# Designing a minibinder for a CRM domain: a walk along the interface

Our target was a CRM domain-containing protein from the bacterium *Scardovia*; CRM domains are best known for binding RNA. The binder was a 64-residue minibinder, with a short N-terminal loop followed by two helices.

Target sequence: MTDFAQAPREDPTAGNPALPQDGFPQGDTASSPAPHLEPGRVRKPLTKSQIKSLRTLAQPLKPLVIIGKNNVTDAVANQVDQTLEGRELVKVQVLGESDVSSAEAAAALADRLHAAVISVMGKRAVLYRRSRRNDIDHIRLGV

Starting design: QNIEFESEEDFLEFYEEIMETLAIYLRKIARGEYTEEILEPIYYIMEDLIDLLEALEEFEERNQ

Co-folded model of the target and the binder:
């Protein structure tokens, strides 16, 4: 009885964009048929409701990107960029030996990669960016 | 983009979000799913809860 997710998404266990797991709703109400004619290409800031949804989706995520003593390097930025394209949502962990805070690292990455900062808590931060790929199930944002 | 909340209402909103997510995983455990794929996410959810509680402590100190 755990097959609630009838999502056509590929099995999310490896390379997941964000947790389209069977037990989870798929970003509830994400498919707003809203009169906004900019589906998925919006330049508008995320609404508070959308940020809350993304924050909830991110809570169980493992921090796949680690920032150490070299701070936000090109290698780190490339890793975040690739993860956002594949998963749209990424948790970043900043180690104590880094000179930057998680807030500073998130701001730098978001600015450079044109991503949104979803949350900053402790030594971790979450970034979101809609992927340009057509072969993934995008995270459905509500209004 | 905000790890610090400005009111108890903000704290409760974050707390409720974390508890809702935790409940989903605890329900899986109650069904007998004790796998690493279920237990590991709980660890990360608990880290968020701990950080939130520490932020509450700081908030209360600022508002005394």
């Amino acid at each position: 009885m755990t097959d609630f997710a009838q999502a056509p998404r590929e099995d999310p266990t490896a390379g997941n964009p964000a947790l389209p797991q069977d037990g989870f709703p798929q970003g509830d109400t994400a498919s707003s048929p809203a009169p906004h004619l900019e589906p998925g290409r919006v330049r508008k800031p995320l609404t508070k409701s959308q940020i809350k949804s993304l924050r909830t989706l991110a809570q169980p995520l493992k921090p796949l990107v680690i920032i150490g003593k070299n701070n936000v390097t090109d290698a780190v930025a490339n890793q975040v960029d690739q993860t956002l394209e594949g998963r749209e949502l990424v948790k970043v962990q900043v180690l104590g030996e880094s000179d930057v805070s998680s807030a500073e690292a998130a701001a730098a990455l978001a600015d450079r990669l044109h991503a949104a900062v979803i949350s900053v808590m402790g030594k971790r931060a979450v970034l979101y960016r809609r992927s340009r790929r057509n072969d993934i199930d995008h995270i459905r944002l509500g209004v | 983009q905000n790890i610090e909340f400005e009111s108890e209402e903000d704290f409760l909103e974050f707390y409720e979000e974390i508890m809702e997510t935790l409940a989903i995983y605890l329900r899986k455990i109650a069904r007998g799913e004790y796998t690493e794929e279920i237990l590991e996410p709980i660890y990360y959810i608990m880290e968020d809860l701990i950080d939130l509680l520490e932020a509450l402590e700081e908030f209360e100190e600022r508002n005394q």

The target site has three parts. One helix offers Lys52, Arg55 and Gln59. The loop after it, Pro60 to Pro63, is mostly nonpolar. Beside them, strands carry Val117 to Met121 and the positively charged Arg124. In the starting design, helix 1 of the binder lay along the target helix, while helix 2 covered the loop and reached Arg124.

Both the structures and the verdicts here were computed by a model judging the interface; nothing was measured at the bench. Each candidate was compared with the best design so far.

## The Pro60 loop and Arg124

The first candidate carried Ile18Asn/Ile24Trp/Pro41Ile. It was predicted to bind far more weakly, so the starting design stayed in place. Ile18 in helix 1 had packed on the target's Gln59, and Pro41 in helix 2 on Pro60; Ile24 had no steady contact. The model found no docked arrangement it trusted for the candidate, so there were no new contacts to read. Swapping nonpolar Ile18 for polar Asn may have hurt, but the three changes cannot be separated.

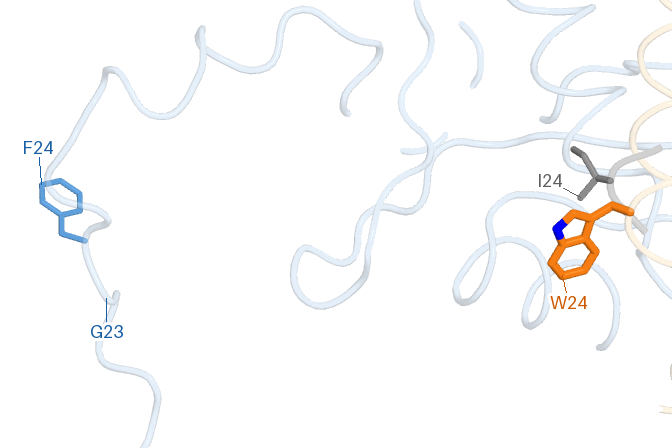
Close-up of the binder's Ile24Trp, with the old side chain gray, the new one orange, and the target's Gly23 and Phe24 blue. Dashes in these pictures mark polar contacts in a single prediction; the description keeps to bonds found in a majority of the models.

Next came Tyr44Asp/Glu47Lys, both in helix 2. This candidate ranked far lower, and was dropped. Tyr44 had covered the target's Leu61, Lys62 and Pro63, while Glu47 had paired with Arg124 through a salt bridge and a backbone hydrogen bond. Again no trustworthy pose emerged. A likely problem is that Lys47 puts a positive charge where a negative one had faced Arg124.

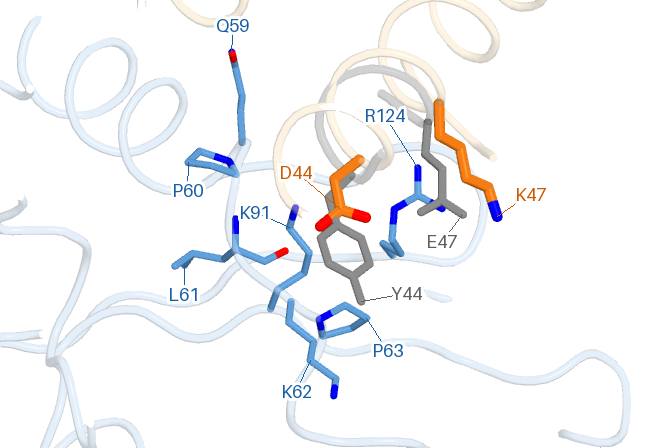
Close-up of Tyr44Asp and Glu47Lys, the variant laid onto the earlier design's pose, with target residues including Pro60, Leu61, Lys62 and Arg124.

## The target helix: Lys52, Arg55 and Gln59

The third candidate combined Asn2Lys/Glu17Asp/Ile18Thr. It was predicted to bind more weakly, and the starting design remained the reference. Glu17 in helix 1 had packed on Lys52 and formed a salt bridge with Arg55; Asp17 only grazed Thr56 and Gln59. Thr18 kept its packing on Gln59 and added a hydrogen bond to it, but Thr21 lost its own packing there. In the loop, Asn2 gave up a slight touch on Val120. The binder also shifted. Asp is shorter than Glu, which may be why the link to Arg55 was lost.

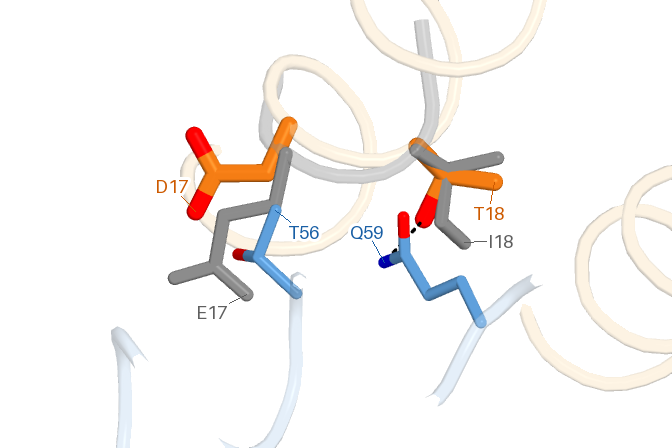
Close-up of Glu17Asp and Ile18Thr, the old binder laid onto the new pose, with the target's Thr56 and Gln59.

Then Gln1Val/Glu17Thr/Thr21Met was tried. The combination was predicted to destabilize the complex badly, so it was not kept. Before the change, Gln1 lightly touched Val117, Ile118 and Val120, Glu17 held Lys52 and Arg55, and Thr21 packed on and hydrogen-bonded to Gln59. The model gave no reliable pose afterwards. Thr17 has no charge to offer Arg55, one plausible cause among the three changes.

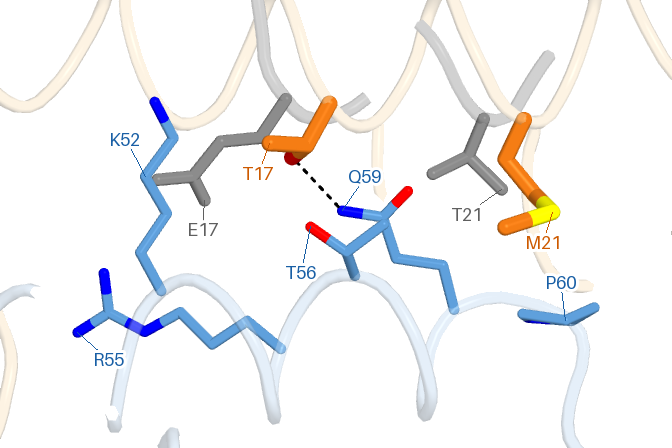
Close-up of Glu17Thr and Thr21Met, with the target's Lys52, Arg55, Thr56, Gln59 and Pro60.

Another candidate brought Glu13Leu/Lys28Ala/Asp48Lys. Predicted binding was greatly diminished, and the reference did not change. Glu13 in helix 1 had brushed Lys52 and Arg55, Lys28 had touched nothing steadily, and Asp48 in helix 2 had formed a salt bridge with Arg124. No dependable pose was left to compare. Lys48 would probably repel Arg124, since both are positive.

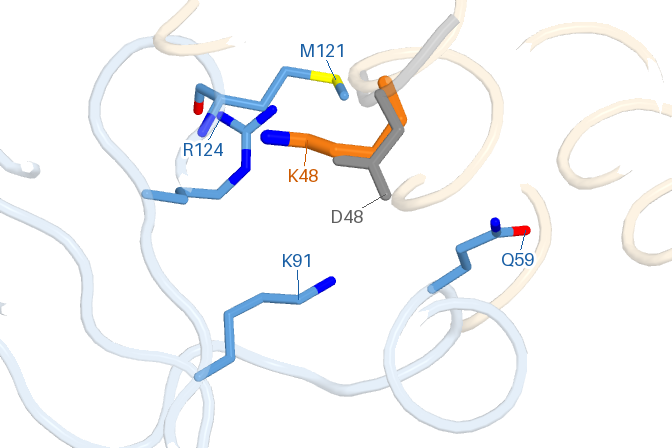
Close-up of Asp48Lys, the variant laid onto the earlier design's pose, with the target's Gln59, Lys91, Met121 and Arg124.

Glu17Trp/Tyr25His/Leu52Gln followed. It ranked far lower than the starting design, which was retained. Glu17 had its contacts with Lys52 and Arg55, Tyr25 in helix 1 packed on Pro60, and Leu52 in helix 2 lightly touched Met121. With no trusted pose, the individual effects stay hidden, though Trp17 lacks the negative charge that had met Arg55.

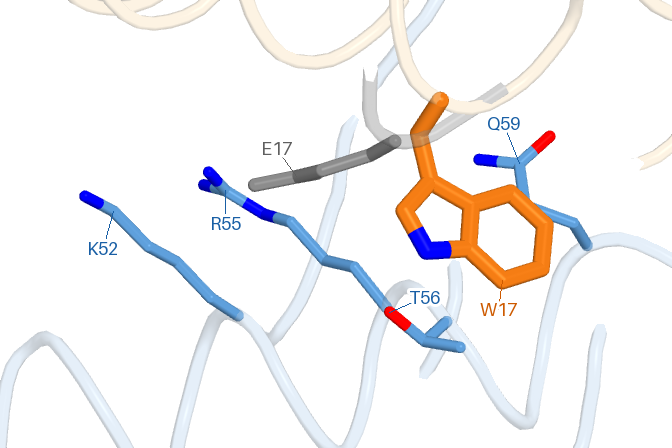
Close-up of Glu17Trp, with the target's Lys52, Arg55, Thr56 and Gln59.

## Helix 2 over Pro60, Met121 and Arg124

The following candidate carried Pro41Ala/Glu47Gln, both in helix 2. It was predicted to bind more tightly and became the best design so far. Ala41 still packed on Pro60. Gln47 kept the backbone hydrogen bond to Arg124 but lost the packing and the salt bridge. The pose shifted too, and the listed contacts do not explain the gain.

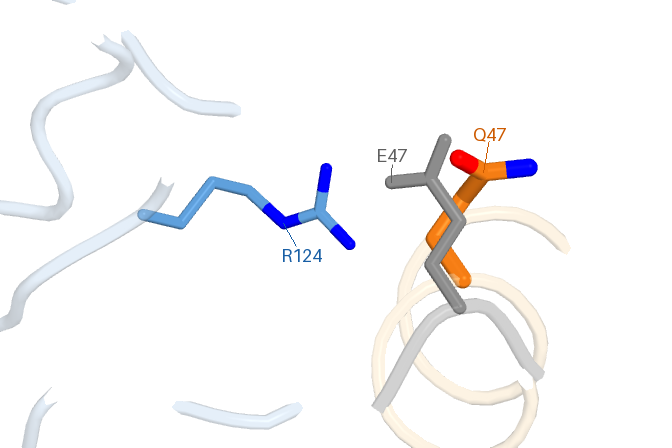
Close-up of Glu47Gln beside the target's Arg124.

On that new background came Ile3Glu/Tyr44Asn/Ala55Asp. It ranked about level, so the best design so far stood. Ile3, in the loop, lost its packing on Met121. Asn44 made a hydrogen bond to the backbone of Pro60 and still packed on Pro60 and Leu61, but no longer covered Lys62 or Pro63. Asp55, late in helix 2, gained a hydrogen bond to the backbone of Gly122. Elsewhere, Gln47 and Asp48 let go of Arg124. The new polar contacts may have roughly offset those losses.

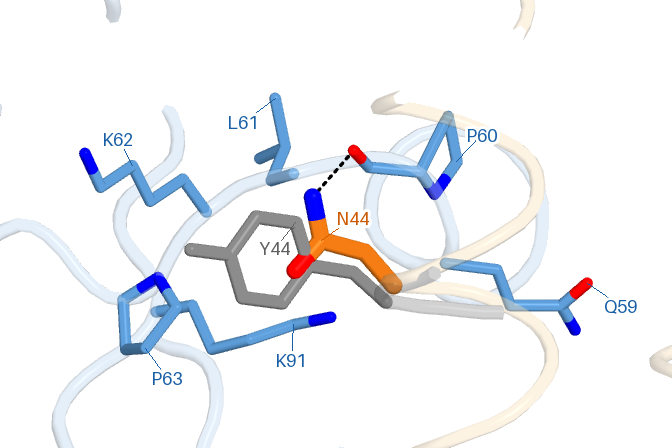
Close-up of Tyr44Asn, with the target's Gln59, Pro60, Leu61, Lys62, Pro63 and Lys91.

Glu4Arg/Thr21His/Ala41Glu was the next set. It was predicted to bind far more weakly and was set aside. Glu4 had no steady contact, Thr21 packed on and hydrogen-bonded to Gln59, and Ala41 packed on Pro60. The model could not place this candidate confidently. A charged Glu41 seems a poor match for nonpolar Pro60, though His21 could equally be to blame.

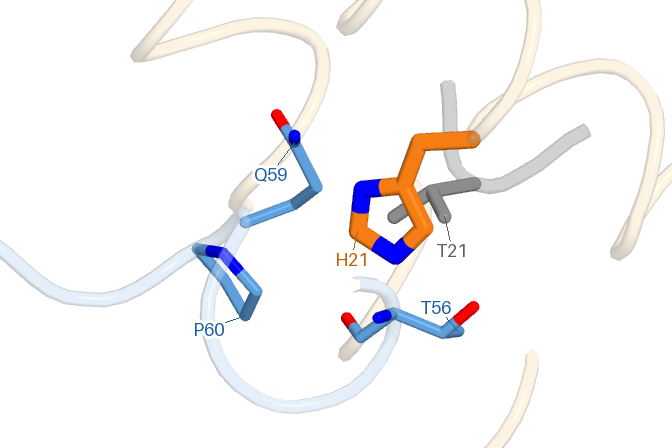
Close-up of Thr21His, with the target's Thr56, Gln59 and Pro60.

Asn2Ser/Tyr44Asn returned to position 44. The pair was predicted to diminish binding, and the reference held. Asn44 again hydrogen-bonded to the backbone of Pro60 and packed on Pro60, Leu61 and Lys62, but lost Pro63. Ser2 lost faint touches on Val120 and Gly122. Glu4 gained a hydrogen bond to the backbone of Val120, while Ile3 and Asp48 both came off Met121. Asn is smaller than Tyr and not aromatic, so it probably covers the loop less well.

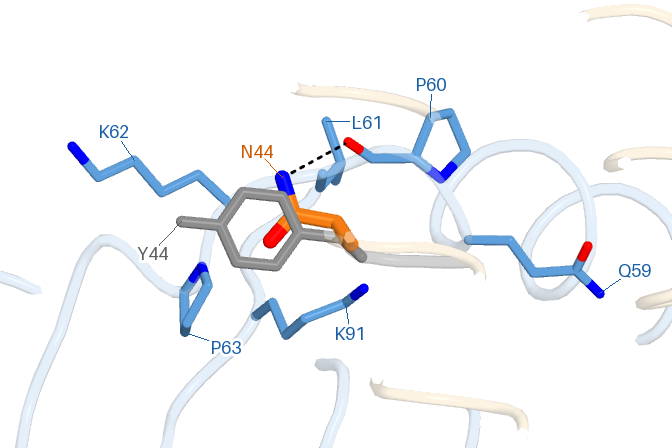
Close-up of Tyr44Asn in the candidate that also carried Asn2Ser, with target residues including Pro60, Leu61, Lys62 and Pro63.

Glu4Pro/Ile18Glu/Tyr44Lys came after it. The complex was predicted to be strongly destabilized, and nothing was carried forward. In the reference, Ile18 packed on Met121 and Tyr44 spanned Pro60 to Pro63; Glu4 made no steady contact. No credible pose replaced these. Lys44 would place a positive charge near the target's own Lys62, which may be unfavorable.

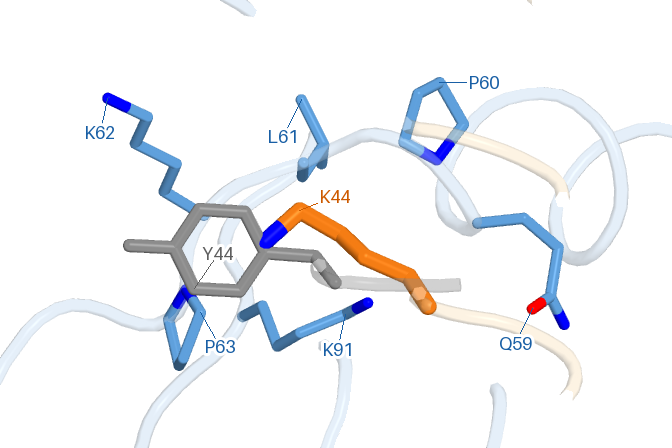
Close-up of Tyr44Lys, with the target's Gln59, Pro60, Leu61, Lys62, Pro63 and Lys91.

Then came Glu17Tyr/Tyr25Arg/Glu37Asp. It ranked far lower, leaving the reference untouched. Glu17 had its salt bridge with Arg55 and packing on Lys52, Tyr25 packed on Pro60, and Glu37 in helix 2 barely met the target's Phe4. The model offered no firm pose. Tyr17, like Trp before it, cannot supply the negative charge.

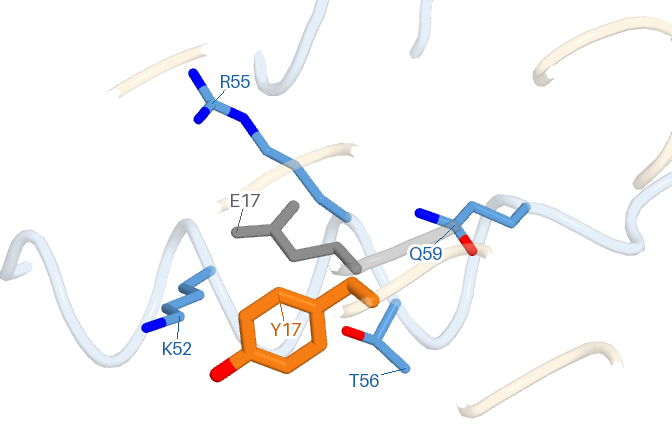
Close-up of Glu17Tyr, with the target's Lys52, Arg55, Thr56 and Gln59.

## The N-terminal loop, the strands and Gly122

Asn2Tyr/Glu4Tyr/Ala41Pro put two aromatics in the loop and restored the original Pro41. This candidate was predicted to bind more weakly and was not adopted. Neither Tyr2 nor Tyr4 found a steady contact, and Pro41 packed on Pro60 just as Ala41 had. The pose shifted, but the contacts give no clear reason for the drop.

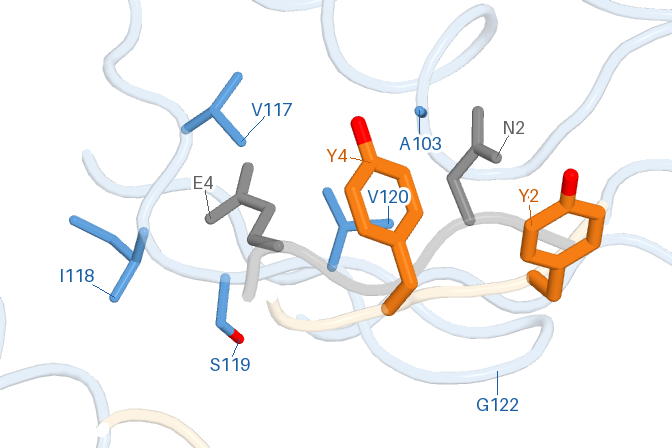
Close-up of Asn2Tyr and Glu4Tyr, with target residues including Val117, Ile118, Ser119 and Val120.

Ile29Val/Tyr44Asn tested Asn44 with a different partner. It too ranked lower, and the reference stayed. Residue 29 in helix 1 touched nothing steadily before or after. Asn44 gained its hydrogen bond to the Pro60 backbone, kept Pro60, Leu61 and Lys62, and lost Pro63. Glu40 picked up a salt bridge with Lys62, while Asp48 lost its packing on Met121. The loss of Tyr's aromatic bulk is again the likeliest culprit.

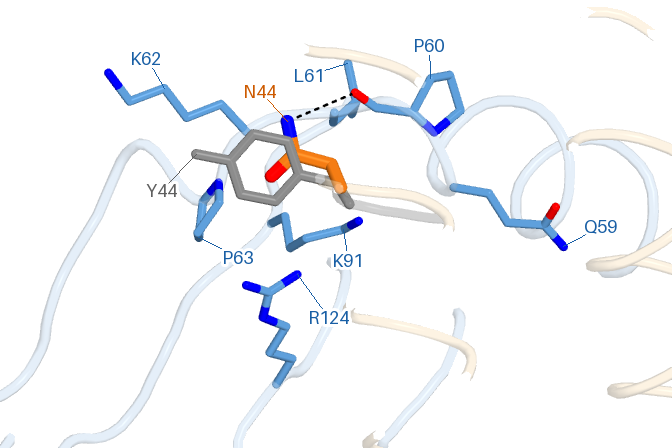
Close-up of Tyr44Asn in the candidate that also carried Ile29Val, with target residues including Pro60, Leu61, Lys62 and Pro63.

Asn2Ser/Ala55Asp/Glu60Leu was next. It was predicted to boost binding and became the best design so far. The backbone of Ser2 hydrogen-bonded to Arg55. Asp55 packed on Met121 and hydrogen-bonded to the backbone of Gly122, where Ala55 had made no steady contact. Leu60, like Glu60, touched nothing. Gln47 gained a hydrogen bond to Arg124, although Ile3 and Asp48 left Met121 and Asp48 lost its salt bridge with Arg124. The polar contacts of Asp55 may have helped, but the set was never split.

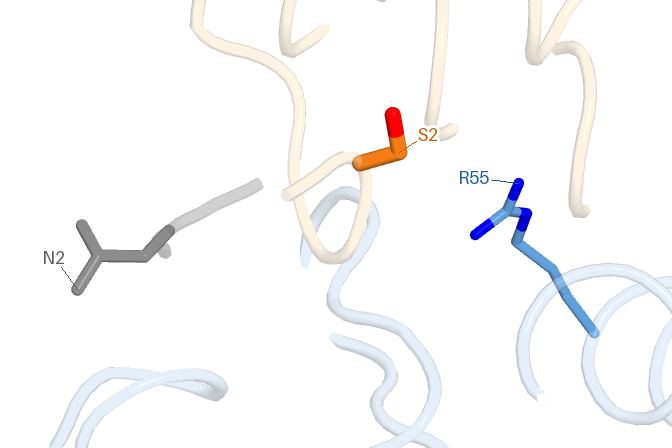
Close-up of Asn2Ser, the old binder laid onto the new pose, beside the target's Arg55.

Building on that, a candidate introduced Ile3Glu/Phe5Pro/Ile38Val. The complex was predicted to be more stable, and this became the best design so far. Glu3 kept the backbone-to-backbone hydrogen bond with Val120 and packed on Val117 and Ile118, where Ile3 had packed on Val117 and Ser119. Pro5 touched Val120 as lightly as Phe5 had, and residue 38 in helix 2 stayed clear of the target. Asp48 regained packing on Met121. These modest differences do not fully account for the gain.

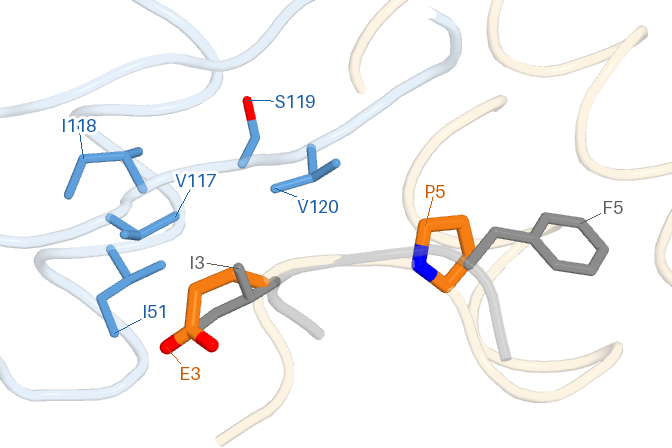
Close-up of Ile3Glu and Phe5Pro, with the target's Ile51, Val117, Ile118, Ser119 and Val120.

Ala30Glu/Leu56Phe changed one residue in each helix. It ranked about the same, so the reference was kept. Neither position had a steady target contact before or after, which fits the lack of any clear effect.

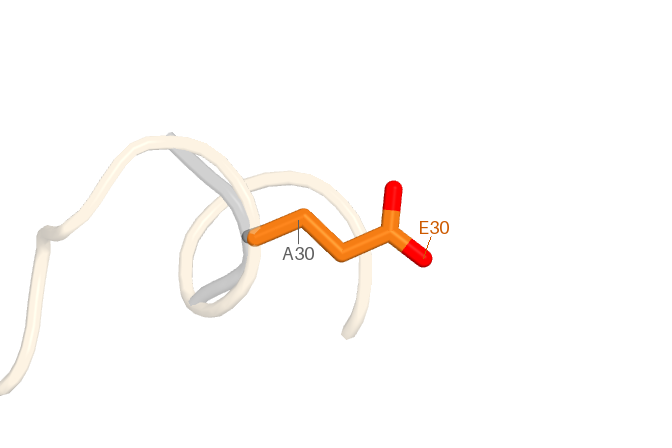
Close-up of Ala30Glu, the old binder laid onto the new pose, with no target residue close enough to be drawn.

## The whole interface

The overall best was therefore the candidate with Ile3Glu/Phe5Pro/Ile38Val, built on the two earlier gains. It was predicted to bind far more tightly than the starting design.

Final design: QSEEPESEEDFLEFYEEIMETLAIYLRKIARGEYTEEVLEAIYYIMQDLIDLLEDLEEFLERNQ

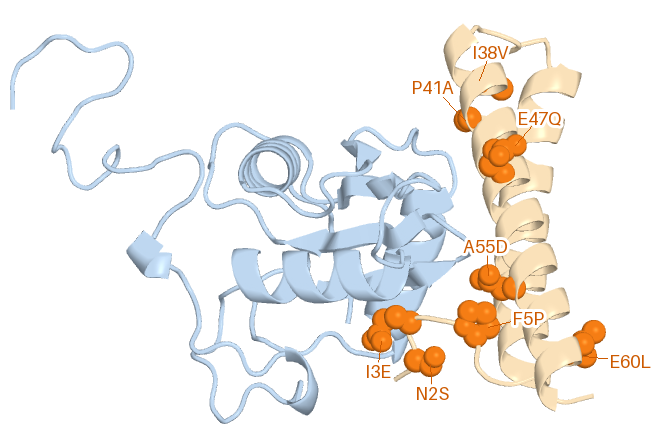
The whole final complex, with the target pale blue, the binder pale orange, and side chains that differ from the start shown as orange spheres.

## What this target wants from a binder

The predictions favor a negative, Glu-length side chain at position 17, facing Lys52 and Arg55: Asp, Thr, Trp and Tyr all appeared in losing sets. Nearby, they favor keeping Thr21 on Gln59 and nonpolar Ile18, since every set that replaced either one lost.

Over the Pro60 loop, they favor aromatic Tyr at 25 and 44. Asn44 at best drew level, and Asp44 and Lys44 came in sets that fell far. A small Ala at 41 looks suitable, although its gain arrived together with Gln47.

Toward Arg124, Gln47 and acidic Asp48 and Asp51 are the pattern to keep, and Lys at 47 or 48 is best avoided. Asp55, reaching the backbone of Gly122, appeared in one level set and one winning set. In the loop, Glu3 is compatible with the backbone pairing to Val120, while Tyr at 2 and 4 found nothing to hold.

Most substitutions traveled in groups, so these are leanings rather than rules, and testing them one at a time would sharpen them.